The target was a cupin domain-containing protein from Eubacteriales.

Target sequence (possibly one domain of the protein): MKSAKYYIENLDMAPHVEGGYYKESVVSKDLFRDNKNLFTSIYFLLETGEVSNFHRLKSDEMWYYHDGQPLTIYMITPDGELITKQLGLDVENGEFPQVLVPKGYIFEFQ

Starting nanobody, numbered sequentially along the chain: EVQLVESGGGLVQPGGSLRLSCVGSGRINRVYIMGWYRQAPGQEPEFLARIDPIDRTDYADSVKGRFTISRDLAKSTVYLQMDYLKPEDTAVYYCNAYNLVKEENAWGQGTQVTVSS

Backbone model:
Amino acid sequence: MKSAKYYIENLDMAPHVEGGYYKESVVSKDLFRDNKNLFTSIYFLLETGEVSNFHRLKSDEMWYYHDGQPLTIYMITPDGELITKQLGLDVENGEFPQVLVPKGYIFEFQ
Amino acid sequence: EVQLVESGGGLVQPGGSLRLSCVGSGRINRVYIMGWYRQAPGQEPEFLARIDPIDRTDYADSVKGRFTISRDLAKSTVYLQMDYLKPEDTAVYYCNAYNLVKEENAWGQGTQVTVSS
């Protein structure tokens, strides 16, 4: 398991105003309606004890595990149903290496 | 559009306790961040407490340790337990619901709390 410092320094990650670190990785050169990129991708790093704020997604997001402890993703459907997923590698114990957070869902992670 | 009705205000002596309730006419579910604010005459509104979709809470320093926000999803009700009340807690108390899906606020009409001998 690599340290947070390892990724921050070697990926040239920037601090996020809400906590954690991020780095823009890929911006699709192909455009979609209204001159939007087909997709974007970032690296995101959350340090122990940090949490995000709930917000509504305007696009689907696919979250991929890379390293560290499992990340908990809390999702609220538009109808108010709570869905909890663990982003991690322990598939036999209910962790998923990737998690889709659908457009329109409210979510946060910690 | 949820409509909010606060209740439980009244006159209480210093050091006393009150429990405020906020009932929604529509369903208050996990898409809402619920909060309590207060405003005394001639003062700006003051944030007091909020509770998010997974029951994480946040408090203003002025009330931390004395006030407790909670909710009952089945009853579409949010509570503010207020302990060790002081005269400076005298104000109109407002419930707020922020809909994370619609990105809209709803406010109650307020309930008066008076802390006086």

All structures and effects on binding were computed, and none was measured.

## Mutant 1: R27S and L100F

In the nanobody's CDR1, R27 had no stable contact with the target, while L100 in CDR3 lay against target F54 and I106. With R27S and L100F together, predicted binding was improved, and this became the working design.

S27 also stayed clear of the target. F100 kept the leucine's partners and took over a backbone hydrogen bond to target R56 from nanobody V101, which shifted from target I106 to P78. The aromatic ring may have suited this hydrophobic patch better, although neither swap was tested alone.

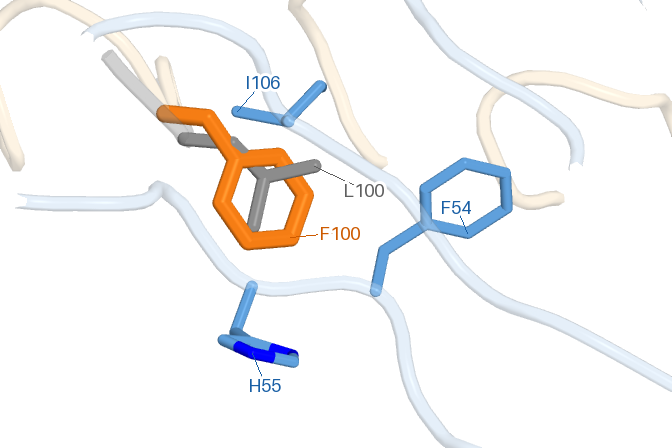
L100F beside target F54, H55 and I106, with the old side chain in gray, the new one in orange and target residues in blue. These views use one predicted model apiece and draw its polar contacts as dashes; the text goes by what most predictions agree on, which may be fewer bonds.

## Mutant 2: P53I

P53I replaced a CDR2 proline that rested on target F54 and I76. The mutant was expected to be a much weaker binder, and it could not be placed reliably on the target. Isoleucine is also hydrophobic, so proline's compact ring or its restraint of the loop probably mattered more than hydrophobicity alone.

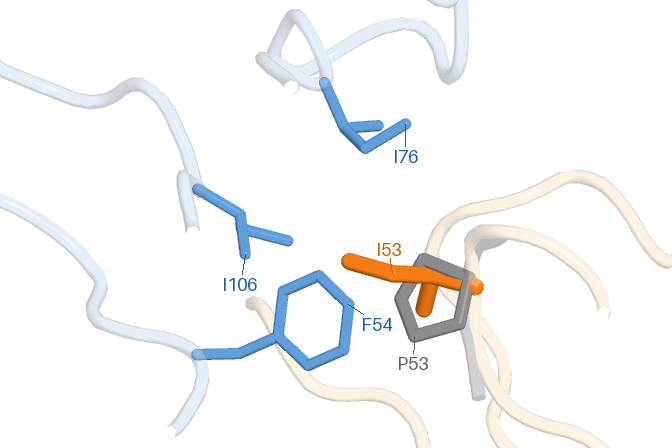
P53I with target F54, I76 and I106.

## Mutant 3: R30H and V31L

These swaps changed neighbors in CDR1, where R30 lay across target I76, G80 and L82, and V31 touched target P78. Predicted binding was sharply reduced, leaving no dependable model of the complex. Histidine lacks arginine's long aliphatic stem, which may have cost hydrophobic contact, but its effect could not be separated from that of V31L.

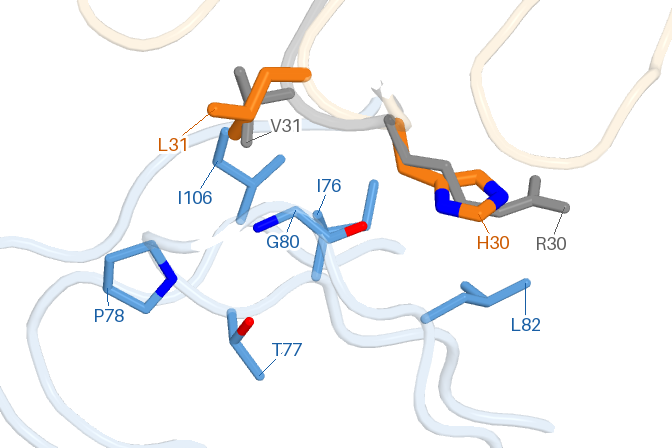
R30H and V31L near target I76, P78, G80 and L82.

## Mutant 4: R56Y

Nanobody R56, in CDR2, formed a salt bridge with target E108, hydrogen-bonded to the backbone of target S52 and leaned on target V51. R56Y was computed to be unfavorable and was not kept.

The tyrosine still touched V51 and gained packing and a hydrogen bond with target Q110. Nanobody P53 and I54 picked up target I106 and E108, respectively. These gains apparently did not make up for the lost salt bridge and the bond to S52.

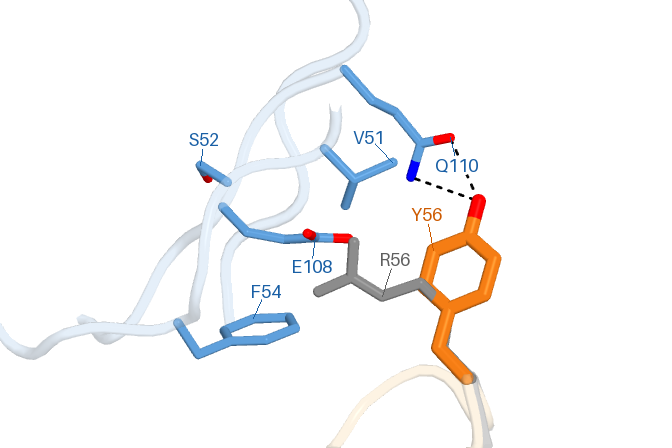
Nanobody R56Y with target V51, S52, E108 and Q110.

## Mutant 5: D52R and E103F

D52R changed a CDR2 residue that sat against target F54, and E103F changed a CDR3 residue that formed a salt bridge with target R56. The pair was predicted to be strongly deleterious, and the binding mode became uncertain. Crowding by the long arginine, loss of the salt bridge, or both could have been responsible.

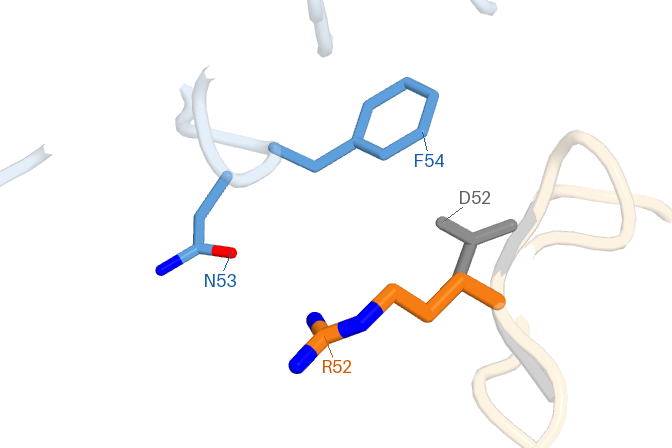
D52R next to target N53 and F54.

## Mutant 6: R30Y

R30Y put an aromatic ring where the CDR1 arginine had stretched over target I76, G80 and L82. This swap was predicted to diminish binding greatly, and no well-defined complex emerged. A rigid ring probably could not follow the surface as the flexible arginine had, and the positive charge was also gone.

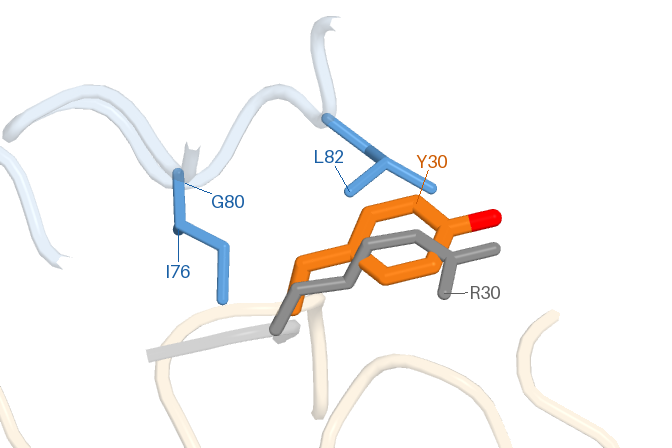
R30Y with target I76, G80 and L82.

## Mutant 7: R30T and P53L

R30T and P53L altered residues in CDR1 and CDR2 that shared target I76. The arginine also reached target G80 and L82, and the proline reached target F54. The mutant was expected to be a far weaker binder, with no trustworthy placement. Both positions had already proved sensitive to single swaps, so either the short threonine or the loss of proline might have sufficed.

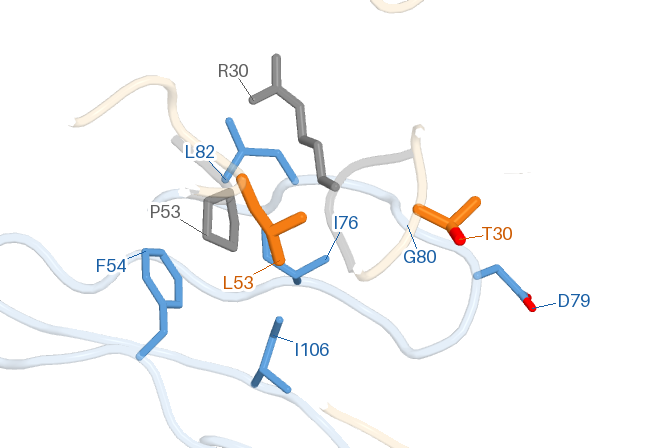
R30T and P53L, superimposed on the working design's pose, near target F54, I76, G80 and L82.

## Mutant 8: I54Y

Nanobody I54, in CDR2, nestled against the aromatic target residues F54 and Y74. I54Y was computed to be highly unfavorable, and the nanobody's position on the target was left unresolved. The larger, flat tyrosine may not have fitted a space that suited a branched aliphatic side chain.

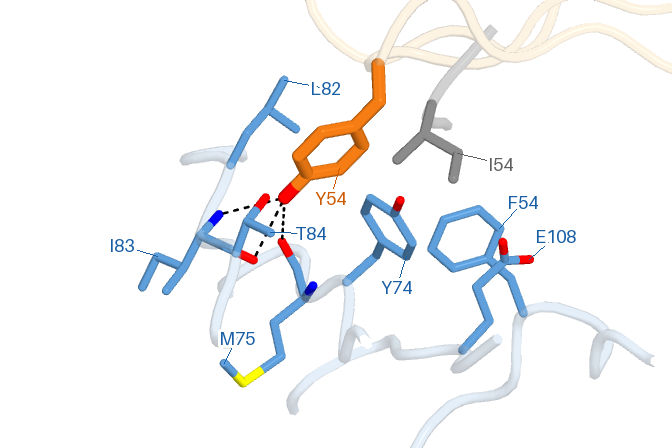
I54Y with target F54, Y74, L82 and E108.

## Mutant 9: I54L and R56T

In CDR2, I54L reshaped the side chain touching target F54 and Y74, while R56T shortened the one reaching target V51, S52 and E108. Predicted binding was greatly reduced, and no convincing complex was obtained. Threonine could not have kept the salt bridge to E108, a plausible cause, so whether leucine alone would be tolerated remained open.

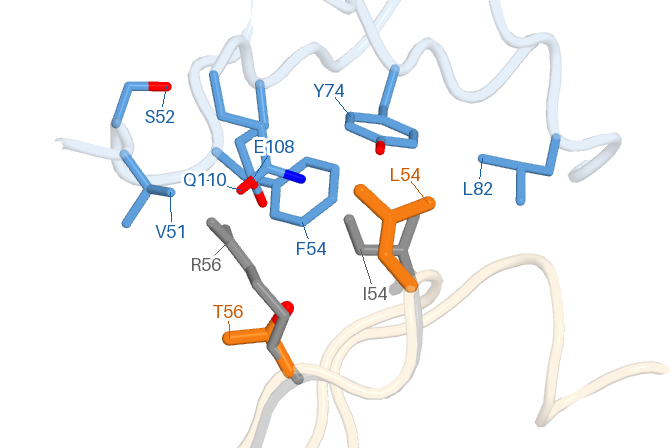
Nanobody I54L and R56T among target V51, S52, F54, Y74 and E108.

## Mutant 10: V31Y

V31Y enlarged a CDR1 residue whose only target partner in the working design was P78. The swap was predicted to boost binding and joined R27S and L100F in the working design.

Y31 spread over target I76, T77, P78 and I106, and hydrogen-bonded to target R56 and the backbone of target G104. Nanobody P53 gained contact with target I106, and nanobody F100 and V101 settled against target R56. In exchange, V101 left P78, and target R56 lost both its bond to the F100 backbone and its salt bridge with nanobody E103. The tyrosine likely filled space that valine had left empty while reaching polar partners with its hydroxyl.

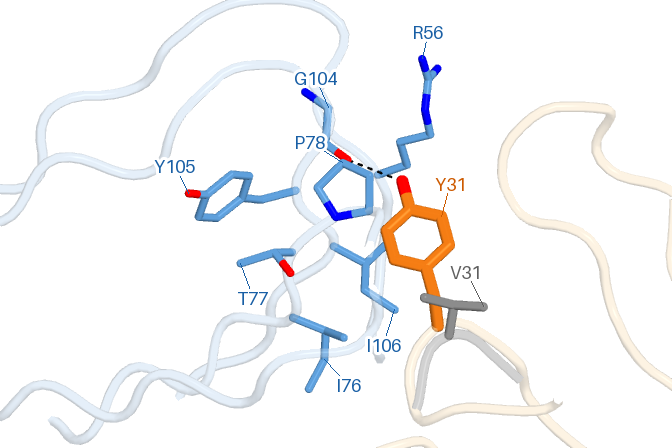
V31Y with target R56, I76, T77, P78, G104 and I106.

## Mutant 11: I54T and V101T

I54T and V101T placed threonines where the CDR2 isoleucine had met target F54 and Y74 and the CDR3 valine had met target R56. Together they were predicted to be severely deleterious, and the modelled arrangement was unreliable. Each put a hydroxyl into a contact made by a nonpolar side chain, which may carry a desolvation cost, but their shares were unknown.

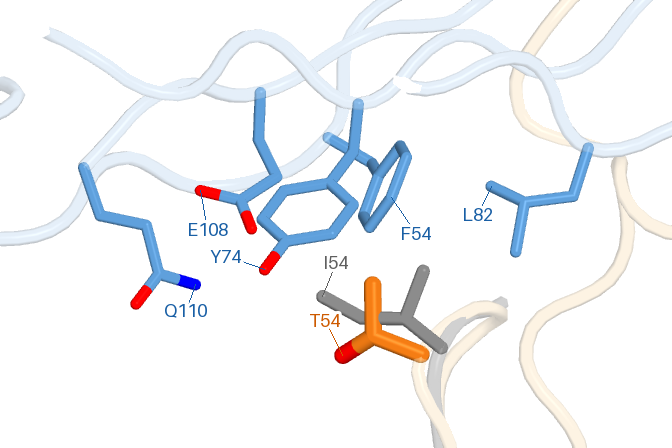
I54T, overlaid on the working design's pose, near target F54 and Y74.

## Mutant 12: R30N

By this stage, nanobody R30 rested on target I76 and L82. With R30N, the nanobody was expected to be a much weaker binder and had no clear docking position. A short, neutral amide was probably a poor substitute for arginine's long stem against these hydrophobic residues, though the lost charge may also have counted.

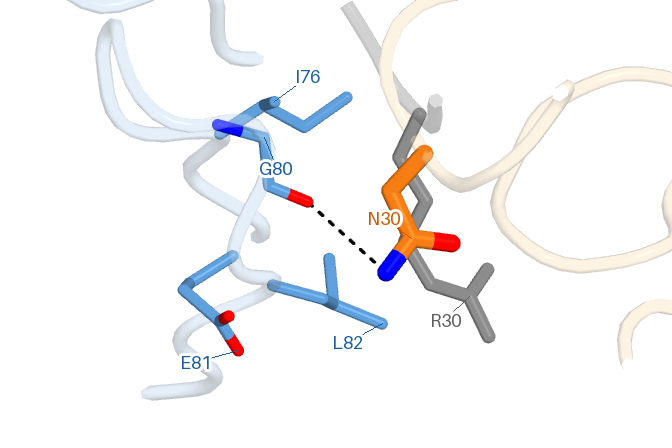
R30N with target I76, G80, E81 and L82.

## Mutant 13: Y31E and R56Q

Y31E removed the CDR1 ring that covered target I76, T77, P78 and I106 and bonded to target R56 and G104. R56Q removed the CDR2 arginine that engaged target S52 and E108. The combination was predicted to diminish binding drastically, with no credible complex. A carboxylate on a largely nonpolar patch and the loss of the E108 salt bridge were both likely liabilities.

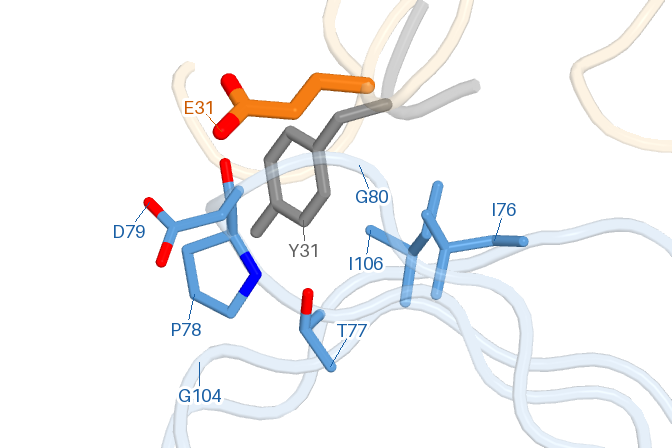
Y31E, laid onto the working design's pose, beside target I76, T77, P78, G104 and I106.

## Mutant 14: Y31F

Y31F removed only the hydroxyl from the CDR1 tyrosine, which had hydrogen-bonded to target R56 and G104 and covered target I76, T77, P78 and I106. Predicted binding was heavily reduced.

F31 kept I76 and P78 and touched target G80, but lost the hydrogen bonds along with T77 and I106. Nanobody N29 lost its bond to the target D79 backbone and its contact with G80, and nanobody P53 left I106. New contacts from nanobody I54 to target L82 and nanobody R56 to target V51 did not compensate, nor did a salt bridge from nanobody E103 to target K58. The hydroxyl appeared to anchor the ring and, through it, the surrounding loop.

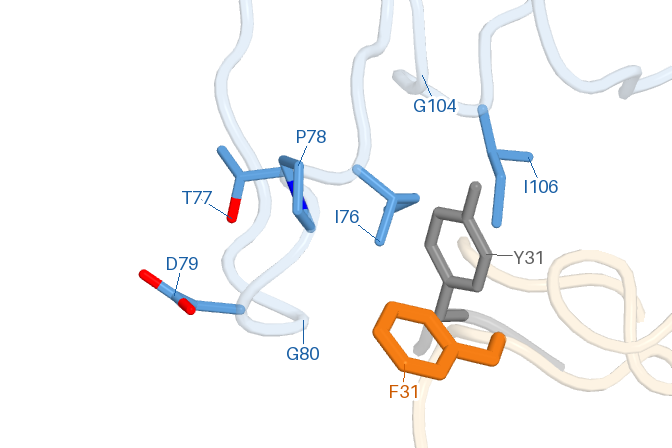
Y31F with target I76, T77, P78, G80, G104 and I106.

## Mutant 15: P53H and I54V

P53H and I54V changed adjacent CDR2 residues that both touched target F54. The proline also met target I76 and I106, and the isoleucine met target Y74. The pair was computed to be very unfavorable, and the nanobody's orientation was poorly determined. Losing proline again may have disturbed the loop, while the smaller valine could have left a gap.

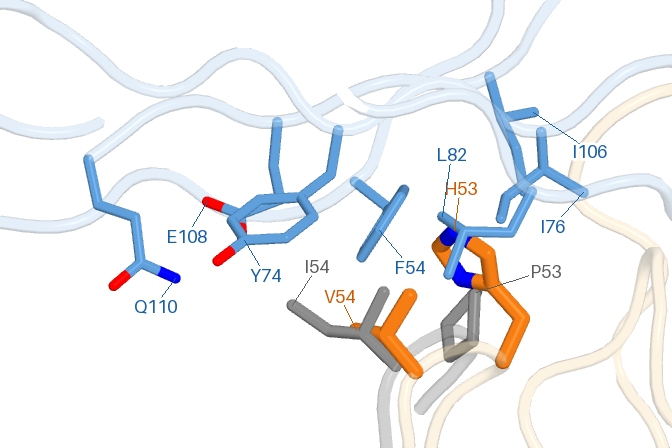
P53H and I54V, superimposed on the working design's pose, with target F54, Y74, I76 and I106.

## Mutant 16: R30K and I54H

R30K kept a positive charge at the CDR1 site over target I76 and L82, and I54H brought a polar ring to the CDR2 site against target F54 and Y74. This mutant was predicted to be strongly deleterious and yielded no reliable structure of the complex. Histidine may have fitted as poorly as tyrosine seemed to at position 54, so the result did not establish whether lysine could replace arginine.

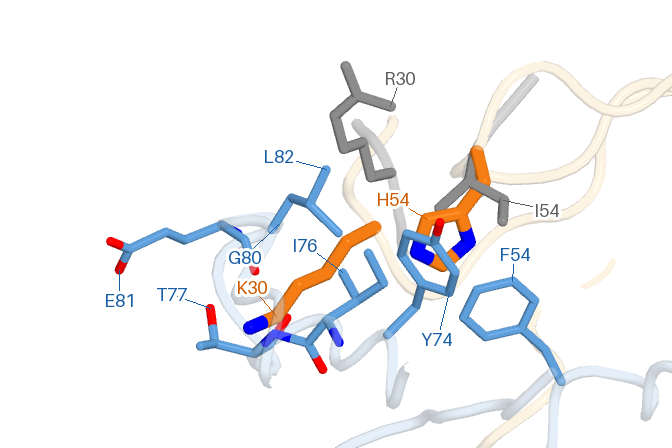
R30K and I54H, overlaid on the working design's pose, near target F54, Y74, I76 and L82.

## Mutant 17: F100K

Nanobody F100, in CDR3, lay against target F54, H55, R56 and I106. F100K was predicted to diminish binding severely, and where the nanobody would sit was unclear. Lysine probably gave up hydrophobic packing while bringing a positive charge close to target R56.

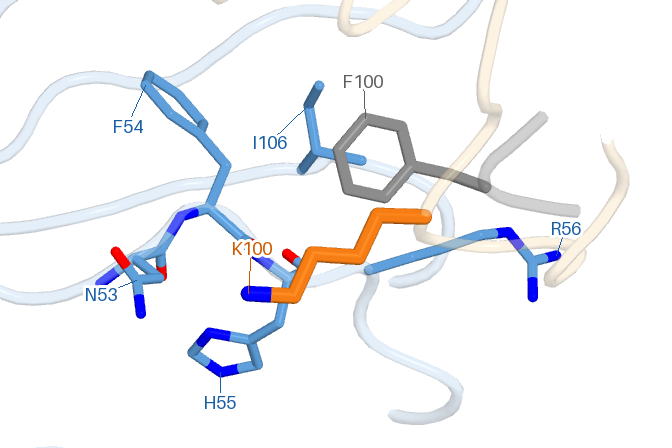
F100K, laid onto the working design's pose, beside target F54, H55, R56 and I106.

## The final design

The best design was mutant 10, carrying R27S, V31Y and L100F. It was expected to be a much stronger binder than the starting nanobody, although its modelled interface was only moderately certain.

Final sequence: EVQLVESGGGLVQPGGSLRLSCVGSGSINRYYIMGWYRQAPGQEPEFLARIDPIDRTDYADSVKGRFTISRDLAKSTVYLQMDYLKPEDTAVYYCNAYNFVKEENAWGQGTQVTVSS

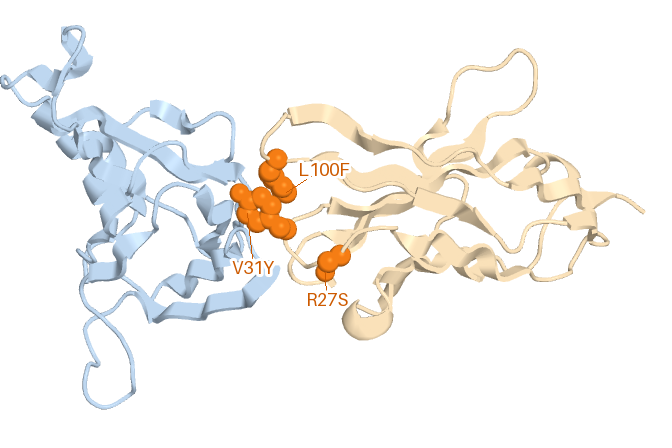
The whole final complex, with the target in pale blue, the nanobody in pale orange and the side chains that differ from the start as orange spheres.

## What the target wants

The predictions favored a binder that covered the hydrophobic surface formed by target F54, Y74, I76, L82 and I106, with polar anchors around it. In CDR1, they favored tyrosine at position 31, its ring on the target's I76 to P78 stretch and its hydroxyl within reach of target R56 and G104. They also favored the long arginine at position 30, over target I76 and L82. N29 bonded to the target D79 backbone but was never varied.

In CDR2, the preferred residues were the compact proline at 53, the branched, nonpolar isoleucine at 54, and arginine at 56 to pair with target E108. In CDR3, position 100 suited a hydrophobic side chain, with phenylalanine in the best design.

The single swaps argued against dropping the Y31 hydroxyl, replacing P53, putting an aromatic or short polar residue at 30, using tyrosine at 54 or 56, and placing a positive charge at 100. Nanobody D52, V101 and E103 were changed only alongside other residues, so their individual needs remained unsettled.